Reading a nanobody interface, substitution by substitution

The target is a DUF4174 domain-containing protein from Oceanomicrobium pacificus, possibly one domain of it: MEVLRVKILAPALALLLAFGPQIAPAQEVRQAEVPLDELVWVARPLVIFATTENDPRFRRQMELLQTRPEELALRDVQIFVDTDPDANGEMRRSLRPRGFMVVLIDKDGRVALRRPEPLRTDELVRFIDRTPLRQDEIRGN

The starting binder is a nanobody (VHH): QVQLQESGGGLVQPGGSLRLSCAASGSTGSFFFMGWYRQPPGKQREWVATIFSNGNANYADSVKGRFAISRDNAKNTVYLQMNDLKPEDTAVYYCNAFKGGRQSWGQGTQVTVSS

The predicted pose of the binder on its target:
């Protein structure tokens, strides 16, 4: 008959999990140094490659990604950038881009899209929504 | 290493205004973009606004028309003018900046909107 047991365990554990590392908003831009296999069934990596941060296509792509940030987050998109080929980062070694390149990887780890020009956010969202994996996610609501 | 320092937070009544500042140090040249996020009590961190080096700015729907982001490139400083503040704007506000393929974060400044 101890109703007070509920107060002890659930709230503290839930708070710790809810306030863990604050790195998951869709607007966070990360270095393309994470191994792709760590993201399988976790995220849809969107990797933007350029030879320099000053590339107009890179700048345009980053601006486009800021137009509908919540739509990307809803689809588990995580944004990675690599503007320094000389650093030879992990995703660059795996994906072997030439010049400016946008690469989307689906949750199964397969390259879903590879383009040498900037993509509009709505174009990207429509592409993701037509994939079998996204269709399965929508049905499994 | 880039270091970001926010200032200008505090306690304000509903309908009031605050101006946040974020000064960047440890970098040469301009940042490609700077912005603001916030973390309300008991909630995940959420995006507020971003401003690019060309002056283009974007805002979360919840703050459009009330908040204005601006930057002073000579001082490597970004500002957030917050008007018509509401209790739901209560949060720790974090500055960020992007340069050299890296995004940097500040330590945050508390904004409390309460009667």

The site has a helical face, including target Phe58, Arg59, Met62, Glu63 and Gln66, which meets the binder's CDR1 and CDR2 loops. Binder CDR3 lies against target Val29, Gln31 and Glu53, while the framework reaches target Gln27 and Glu28. Numbering runs sequentially along each chain, without an antibody scheme.

All structures and binding changes here are computed, and none is confirmed by measurement. Each round makes substitutions in the parent, the best binder so far, and is compared with it.

Round 1. Does Ser53Thr + Gly100Arg make a stronger binder, a weaker binder, or no change? Prediction: a much weaker binder. In the parent, Ser53 hydrogen-bonds to target Arg59, and the Gly100 backbone to target Glu53. The variant has no reliable placement. Arginine might seem a good partner for glutamate, but this part of CDR3 may need glycine's small size and flexibility. Either substitution could be responsible.

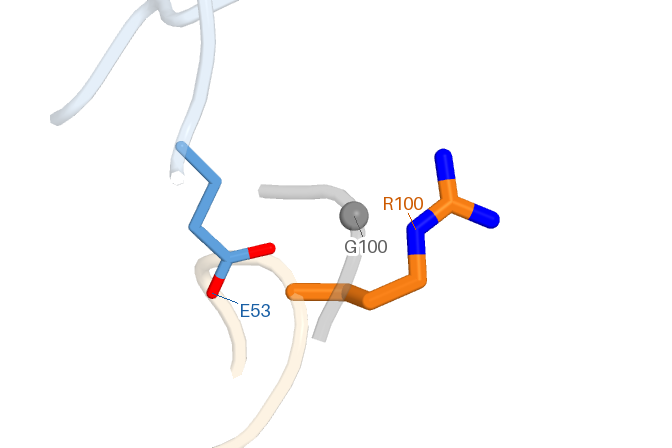
Gly100Arg near target Glu53, with old side chains gray, new ones orange and target residues blue in the close-ups. These views use one predicted model apiece and draw its polar contacts as dashes; the description keeps to bonds found in a majority of the models.

Round 2. Could Phe52Ser + Gln103Leu cost the binder some of its grip? Prediction: yes, the grip loosens greatly. The parent's Phe52 rests on target Met62, Glu63 and Gln66, while Gln103 touches target Val29 and hydrogen-bonds to its backbone. Serine removes a broad nonpolar surface, and leucine cannot make that side-chain bond. With no dependable pose, the two effects cannot be separated.

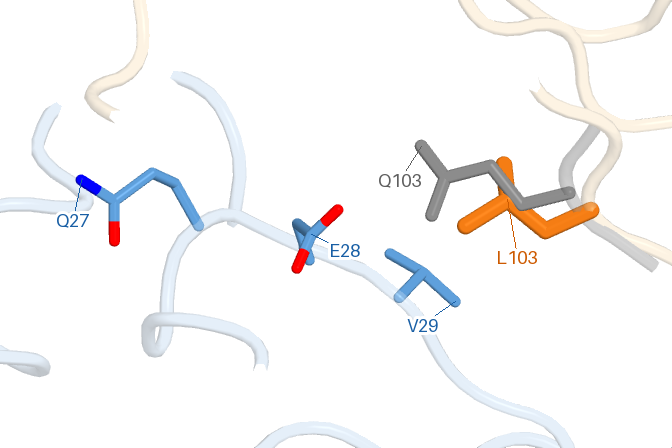
Gln103Leu beside target Gln27, Glu28 and Val29.

Round 3. Good or bad for binding: Phe32Tyr + Thr50Pro + Asn54Ile? Prediction: very bad. In the parent, Phe32 lies against target Phe58, Arg59 and Met62, Thr50 grazes target Gln66, and Asn54 hydrogen-bonds to target Glu63. The variant's position is uncertain. Isoleucine gives up a polar partner for the glutamate and proline may distort the start of CDR2, but neither is tested alone.

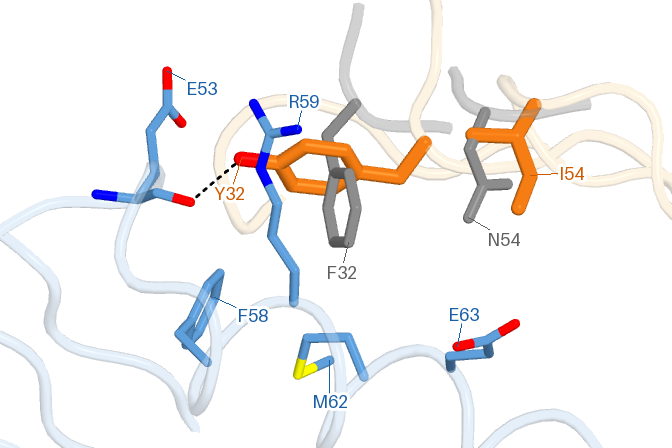
Phe32Tyr and Asn54Ile with target Phe58, Arg59, Met62 and Glu63.

Round 4. In which direction does binding move with Thr50Tyr + Asn58Asp? Prediction: sharply downward. Both original residues sit by target Gln66, Asn58 in contact and Thr50 only just reaching it. No convincing complex emerges. Tyrosine may crowd this spot, and aspartate brings negative charge toward a helix that already carries target Glu63.

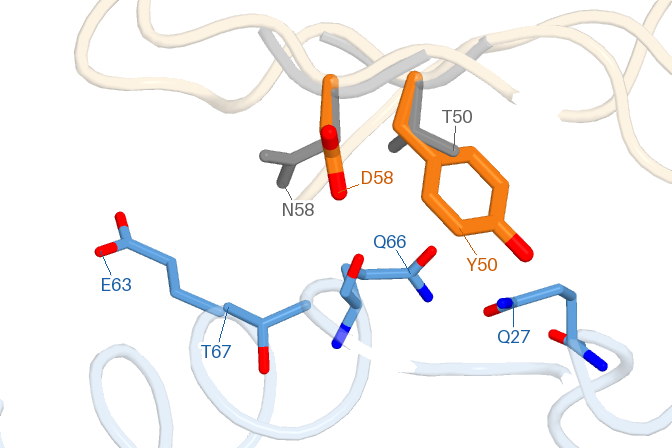
Asn58Asp and Thr50Tyr, overlaid on the parent's pose, near target Glu63, Gln66 and Thr67.

Round 5. What happens to binding with Phe52Tyr + Arg102Ser? Prediction: it likely falls a long way. The parent's Arg102 contacts target Gln31 and forms a salt bridge with target Glu33, which serine cannot do. Tyrosine adds a hydroxyl to the ring lying on target Met62, Glu63 and Gln66. The variant cannot be placed with confidence, so the cause stays open.

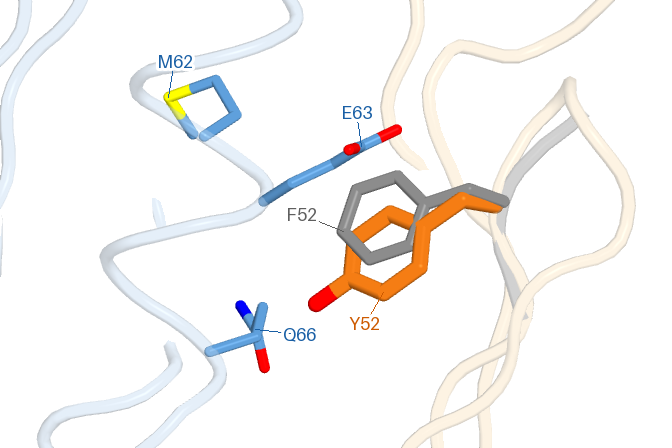
Phe52Tyr, overlaid on the parent's pose, with target Met62, Glu63 and Gln66.

Round 6. Does Lys99Asn + Gly100Asn damage the interface? Prediction: yes, binding likely suffers, though less than in the preceding rounds. The parent's Lys99 only brushes target Glu53, to which the Gly100 backbone bonds. The variant lacks a trustworthy pose. Two different replacements of Gly100 now accompany setbacks, suggesting a need for glycine, although losing lysine's charge may also matter.

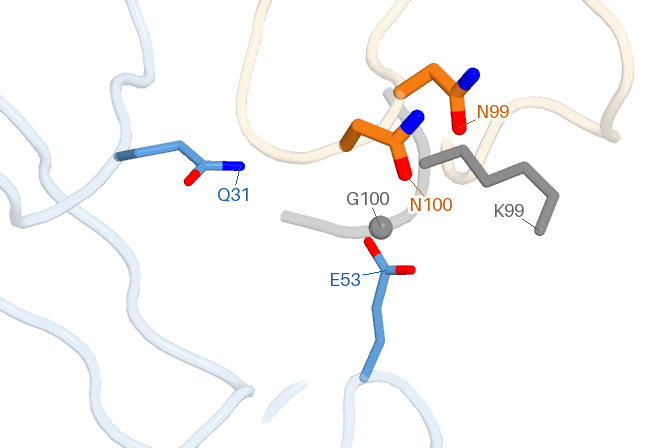
Gly100Asn and Lys99Asn near target Gln31 and Glu53.

Round 7. Is Gly101Ser + Gln103Leu a stronger binder, a weaker binder, or no different? Prediction: a stronger binder, and the new parent. Ser101 keeps glycine's backbone hydrogen bonds to target Gln31 and Glu53, and also touches and hydrogen-bonds to target Thr83. Leu103 trades glutamine's bond to the target Val29 backbone for packing against both target Glu28 and Val29, a surface that plausibly suits a nonpolar side chain. The credit belongs to the pair, but leucine's presence here points to Phe52Ser as the likelier problem in round 2.

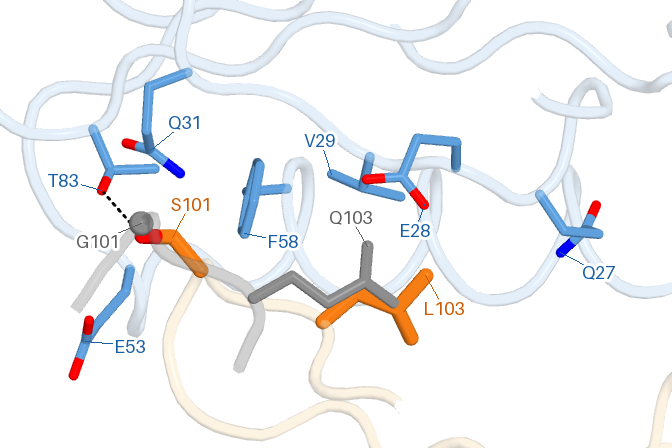
Gly101Ser and Gln103Leu with target Glu28, Val29, Gln31, Glu53 and Thr83.

Round 8. Could Phe33Ile + Leu103Asn loosen the binder's hold? Prediction: yes, considerably. Binder position 33 moves from target Gln66 to Met62. Asn103 replaces leucine's packing with hydrogen bonds to target Glu28 and the Val29 backbone. Elsewhere, binder Phe98 gains target Val29 but loses Phe58, and binder Ser101 loses its backbone bond to target Glu53 and its packing against Thr83. The new bonds apparently do not repay these losses.

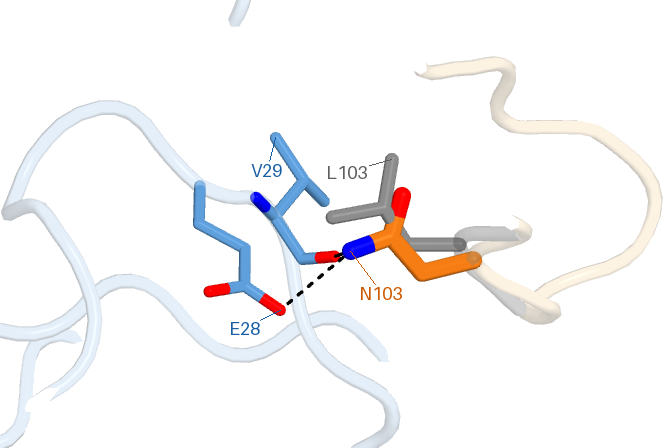
Leu103Asn with target Glu28 and Val29, the parent overlaid on the new pose.

Round 9. Is Phe32Gln + Phe33Leu + Leu103Tyr good or bad for binding? Prediction: very bad. In this parent, Phe32 lies on target Arg59 and Glu63, Phe33 on target Gln66, and Leu103 on target Glu28 and Val29. The variant finds no reliable pose. Removing both CDR1 rings while enlarging a CDR3 residue may spoil the fit at both ends of the site.

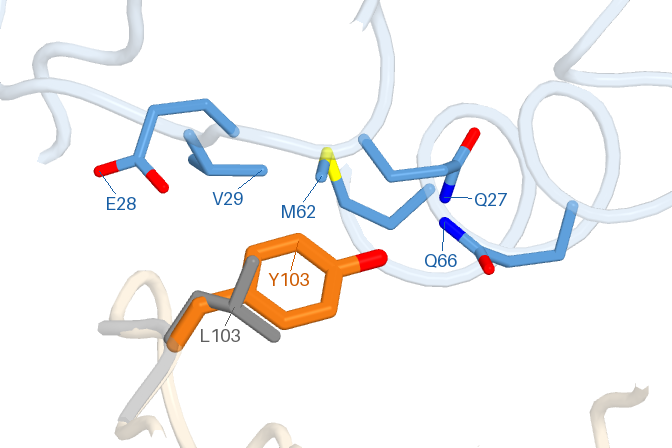
Leu103Tyr, overlaid on the parent's pose, near target Gln27, Glu28 and Val29.

Round 10. Which way does binding shift with Phe32Ile + Ala57Thr + Arg102Thr? Prediction: upward, and all three are carried forward. Ile32 keeps the contacts with target Arg59 and Glu63. Binder position 57 has no steady contact before or after, and Thr102 gives up arginine's contact with target Gln31. The pose shifts: binder Phe33 gains target Met62, the binder Arg45 backbone bonds to target Gln27, and binder Asn58 bonds to the target Thr67 backbone, while binder Ser101 loses its bond to target Thr83. The smaller isoleucine may allow this reseating, though it is not tested alone. Arginine at 102 appears dispensable here.

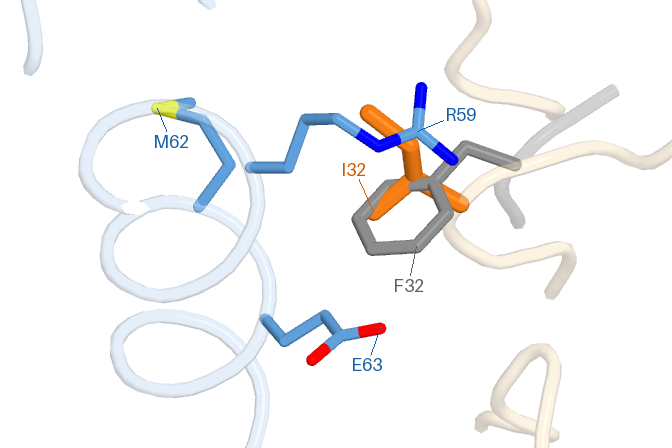
Phe32Ile against target Arg59, Met62 and Glu63.

Round 11. What becomes of binding with Phe33Met + Ser53Asp + Asn58Val? Prediction: it likely drops steeply. The binder adopts a different pose. Met33 keeps target Met62 but exchanges Gln66 for Val29. Asp53 forms a salt bridge with target Arg59 in place of serine's hydrogen bond to target Glu63. Val58 touches target Gln66, giving up asparagine's packing and bond at target Thr67. One attractive charge pair does not seem to offset the displaced contacts.

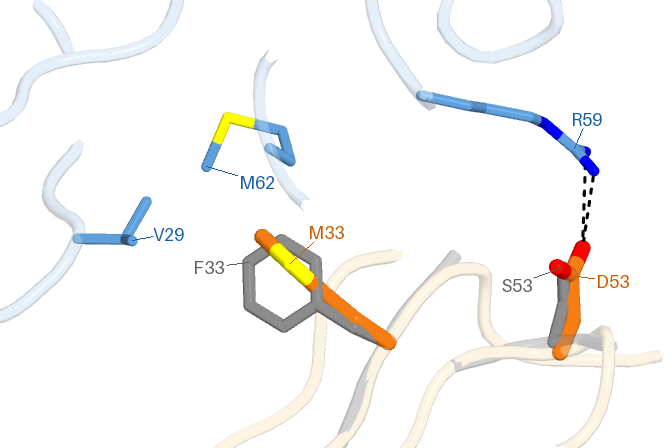
Phe33Met and Ser53Asp with target Val29, Arg59 and Met62, the parent overlaid on the new pose.

Round 12. Would Phe33Asp + Thr50Arg harm the interface? Prediction: yes, binding likely suffers badly. The parent's Phe33 covers target Met62 and Gln66, with Thr50 at the edge of that glutamine. The variant has no well-defined pose. Burying charge against methionine is probably costly, and arginine may be too large for position 50.

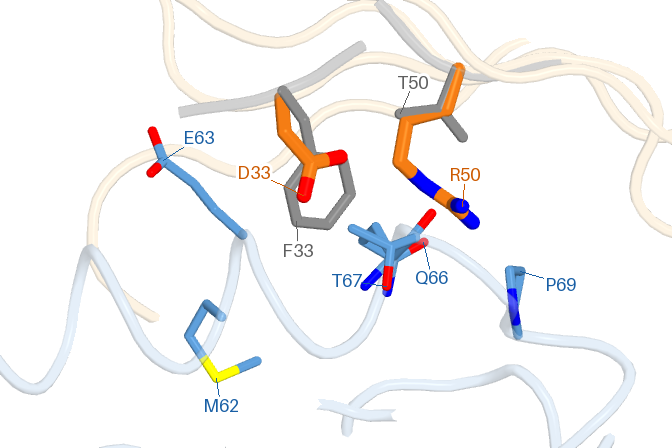
Phe33Asp and Thr50Arg, overlaid on the parent's pose, near target Met62, Glu63 and Gln66.

Round 13. Where does Ile32Phe + Ser101Gly belong: stronger, weaker, or unchanged? Prediction: much weaker. Both substitutions restore starting residues. Phe32 meets target Phe58, Arg59 and Met62 instead of Arg59 and Glu63, and Gly101 keeps the backbone bonds but loses serine's contact with target Phe58. In the shifted pose, binder Phe33 leaves target Met62 and Gln66 for Val29, and binder Arg45 releases target Gln27, although binder Tyr37 gains contacts with target Gln27 and Glu28. This supports Ile32 and Ser101 as a pair, without dividing the credit.

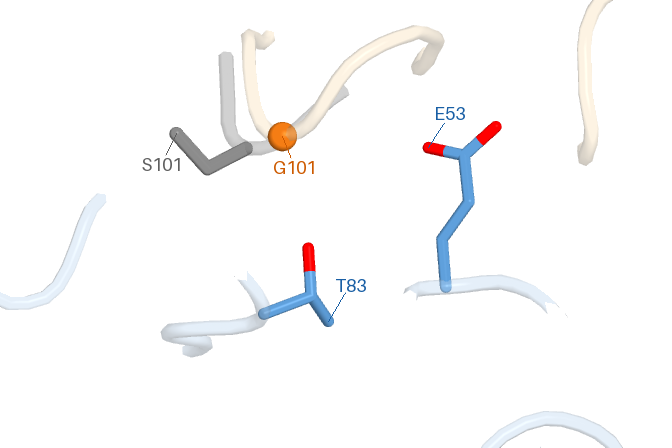
Ser101Gly near target Glu53 and Thr83, the parent overlaid on the new pose.

Round 14. Might Phe33Asp + Leu103Tyr weaken the grip? Prediction: yes, severely. The parent's Phe33 sits on target Met62 and Gln66, and Leu103 on target Glu28 and Val29. No credible pose results. Each substitution has already appeared in another poorly rated variant, so both remain suspect, aspartate for its charge and tyrosine for its bulk.

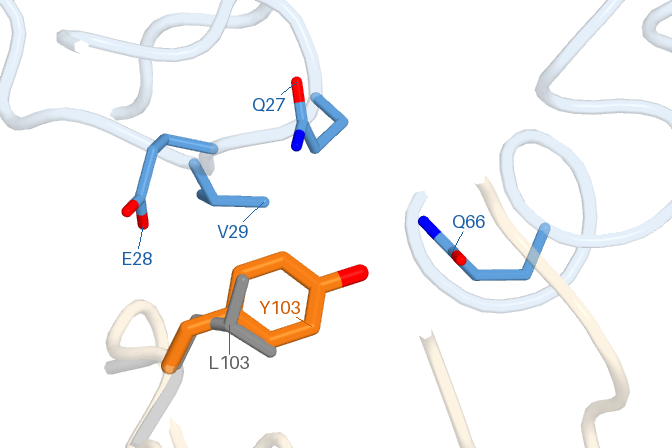
Leu103Tyr, overlaid on the parent's pose, beside target Gln27, Glu28 and Val29.

Round 15. Good or bad for binding: Phe33Tyr + Phe52Leu? Prediction: good, and this becomes the parent. Tyr33 preserves the ring's contacts with target Met62 and Gln66 and adds a hydrogen bond to Gln66. Leu52 keeps target Glu63 but withdraws from Gln66. Binder Thr50 now touches and hydrogen-bonds to that glutamine, while binder Asn58 loses its bond to the target Thr67 backbone. The smaller leucine may make room for these polar partners, so the substitutions could work together.

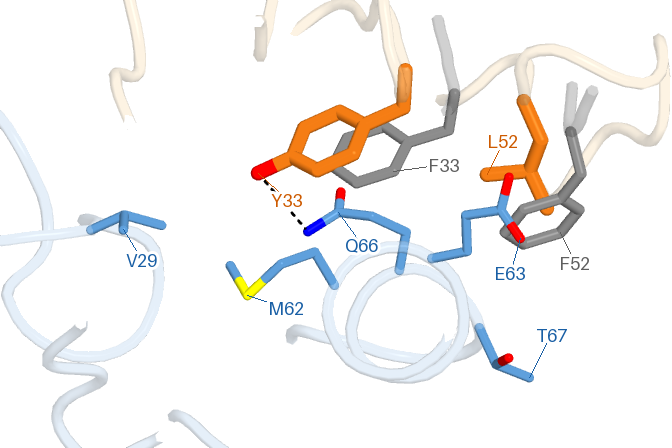
Phe33Tyr and Phe52Leu with target Met62, Glu63 and Gln66.

Round 16. In which direction does Leu52Lys + Phe98Tyr move binding? Prediction: far downward. The pose changes: Lys52 leaves target Glu63 for Trp41, and Tyr98 abandons target Val29, Phe58 and Met62, instead touching target Glu137 and hydrogen-bonding to target Asp76 and Lys107. The original nonpolar patch may tolerate a hydroxyl poorly, but the lysine could equally drive the move.

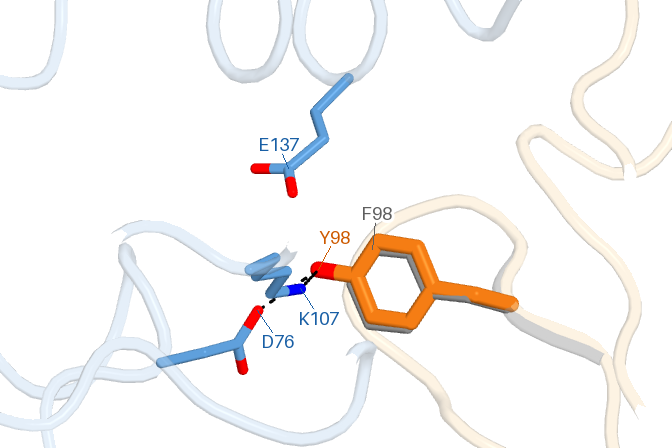
Phe98Tyr with target Asp76, Lys107 and Glu137, the parent overlaid on the new pose.

The best design overall comes from round 15: QVQLQESGGGLVQPGGSLRLSCAASGSTGSFIYMGWYRQPPGKQREWVATILSNGNTNYADSVKGRFAISRDNAKNTVYLQMNDLKPEDTAVYYCNAFKGSTLSWGQGTQVTVSS

It carries Phe32Ile + Phe33Tyr + Phe52Leu + Ala57Thr + Gly101Ser + Arg102Thr + Gln103Leu. It is predicted to bind far better than the starting design, with a confidently modelled interface.

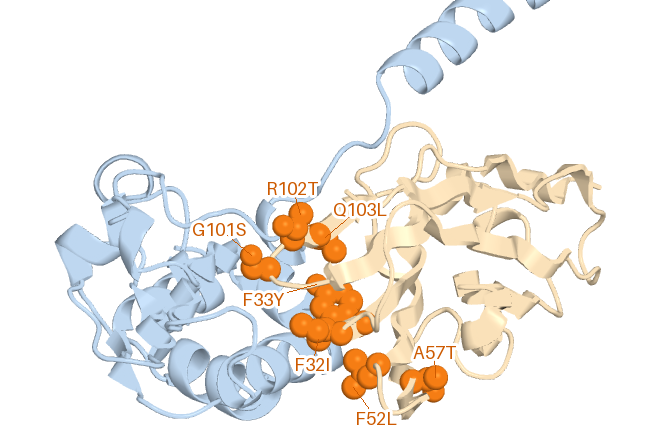
The whole final complex, with the target pale blue, the binder pale orange and side chains that differ from the start as orange spheres.

What does this target want? Along its helical face, the predictions favor compact nonpolar side chains at binder positions 32 and 52, with Ile32 on target Arg59 and Glu63 and Leu52 on Glu63. They favor an aromatic ring at 33, best as tyrosine covering target Met62 and bonding to Gln66. Small polar binder residues complete this face: Thr50 bonds to target Gln66, Ser53 bonds to target Glu63, and Asn58 touches target Thr67.

In CDR3, the predictions favor Phe98 on target Val29, Phe58 and Met62, glycine at 100, a small Ser101 bonding to target Gln31 and Glu53, and nonpolar Leu103 on target Glu28 and Val29. The framework adds support, including binder Trp47 on target Pro69 and Glu70 and a salt bridge from binder Asp61 to target Arg68, though binder Lys64 places a like charge nearby.

The predictions discourage losing the ring at binder position 33, adding charge at 33, 52, 53 or 58, placing bulk or proline at 50, replacing Gly100, and using tyrosine at 98 or 103. Since every substitution comes with others, these are tendencies. New hydrogen bonds and salt bridges look worthwhile only when the surrounding packing survives.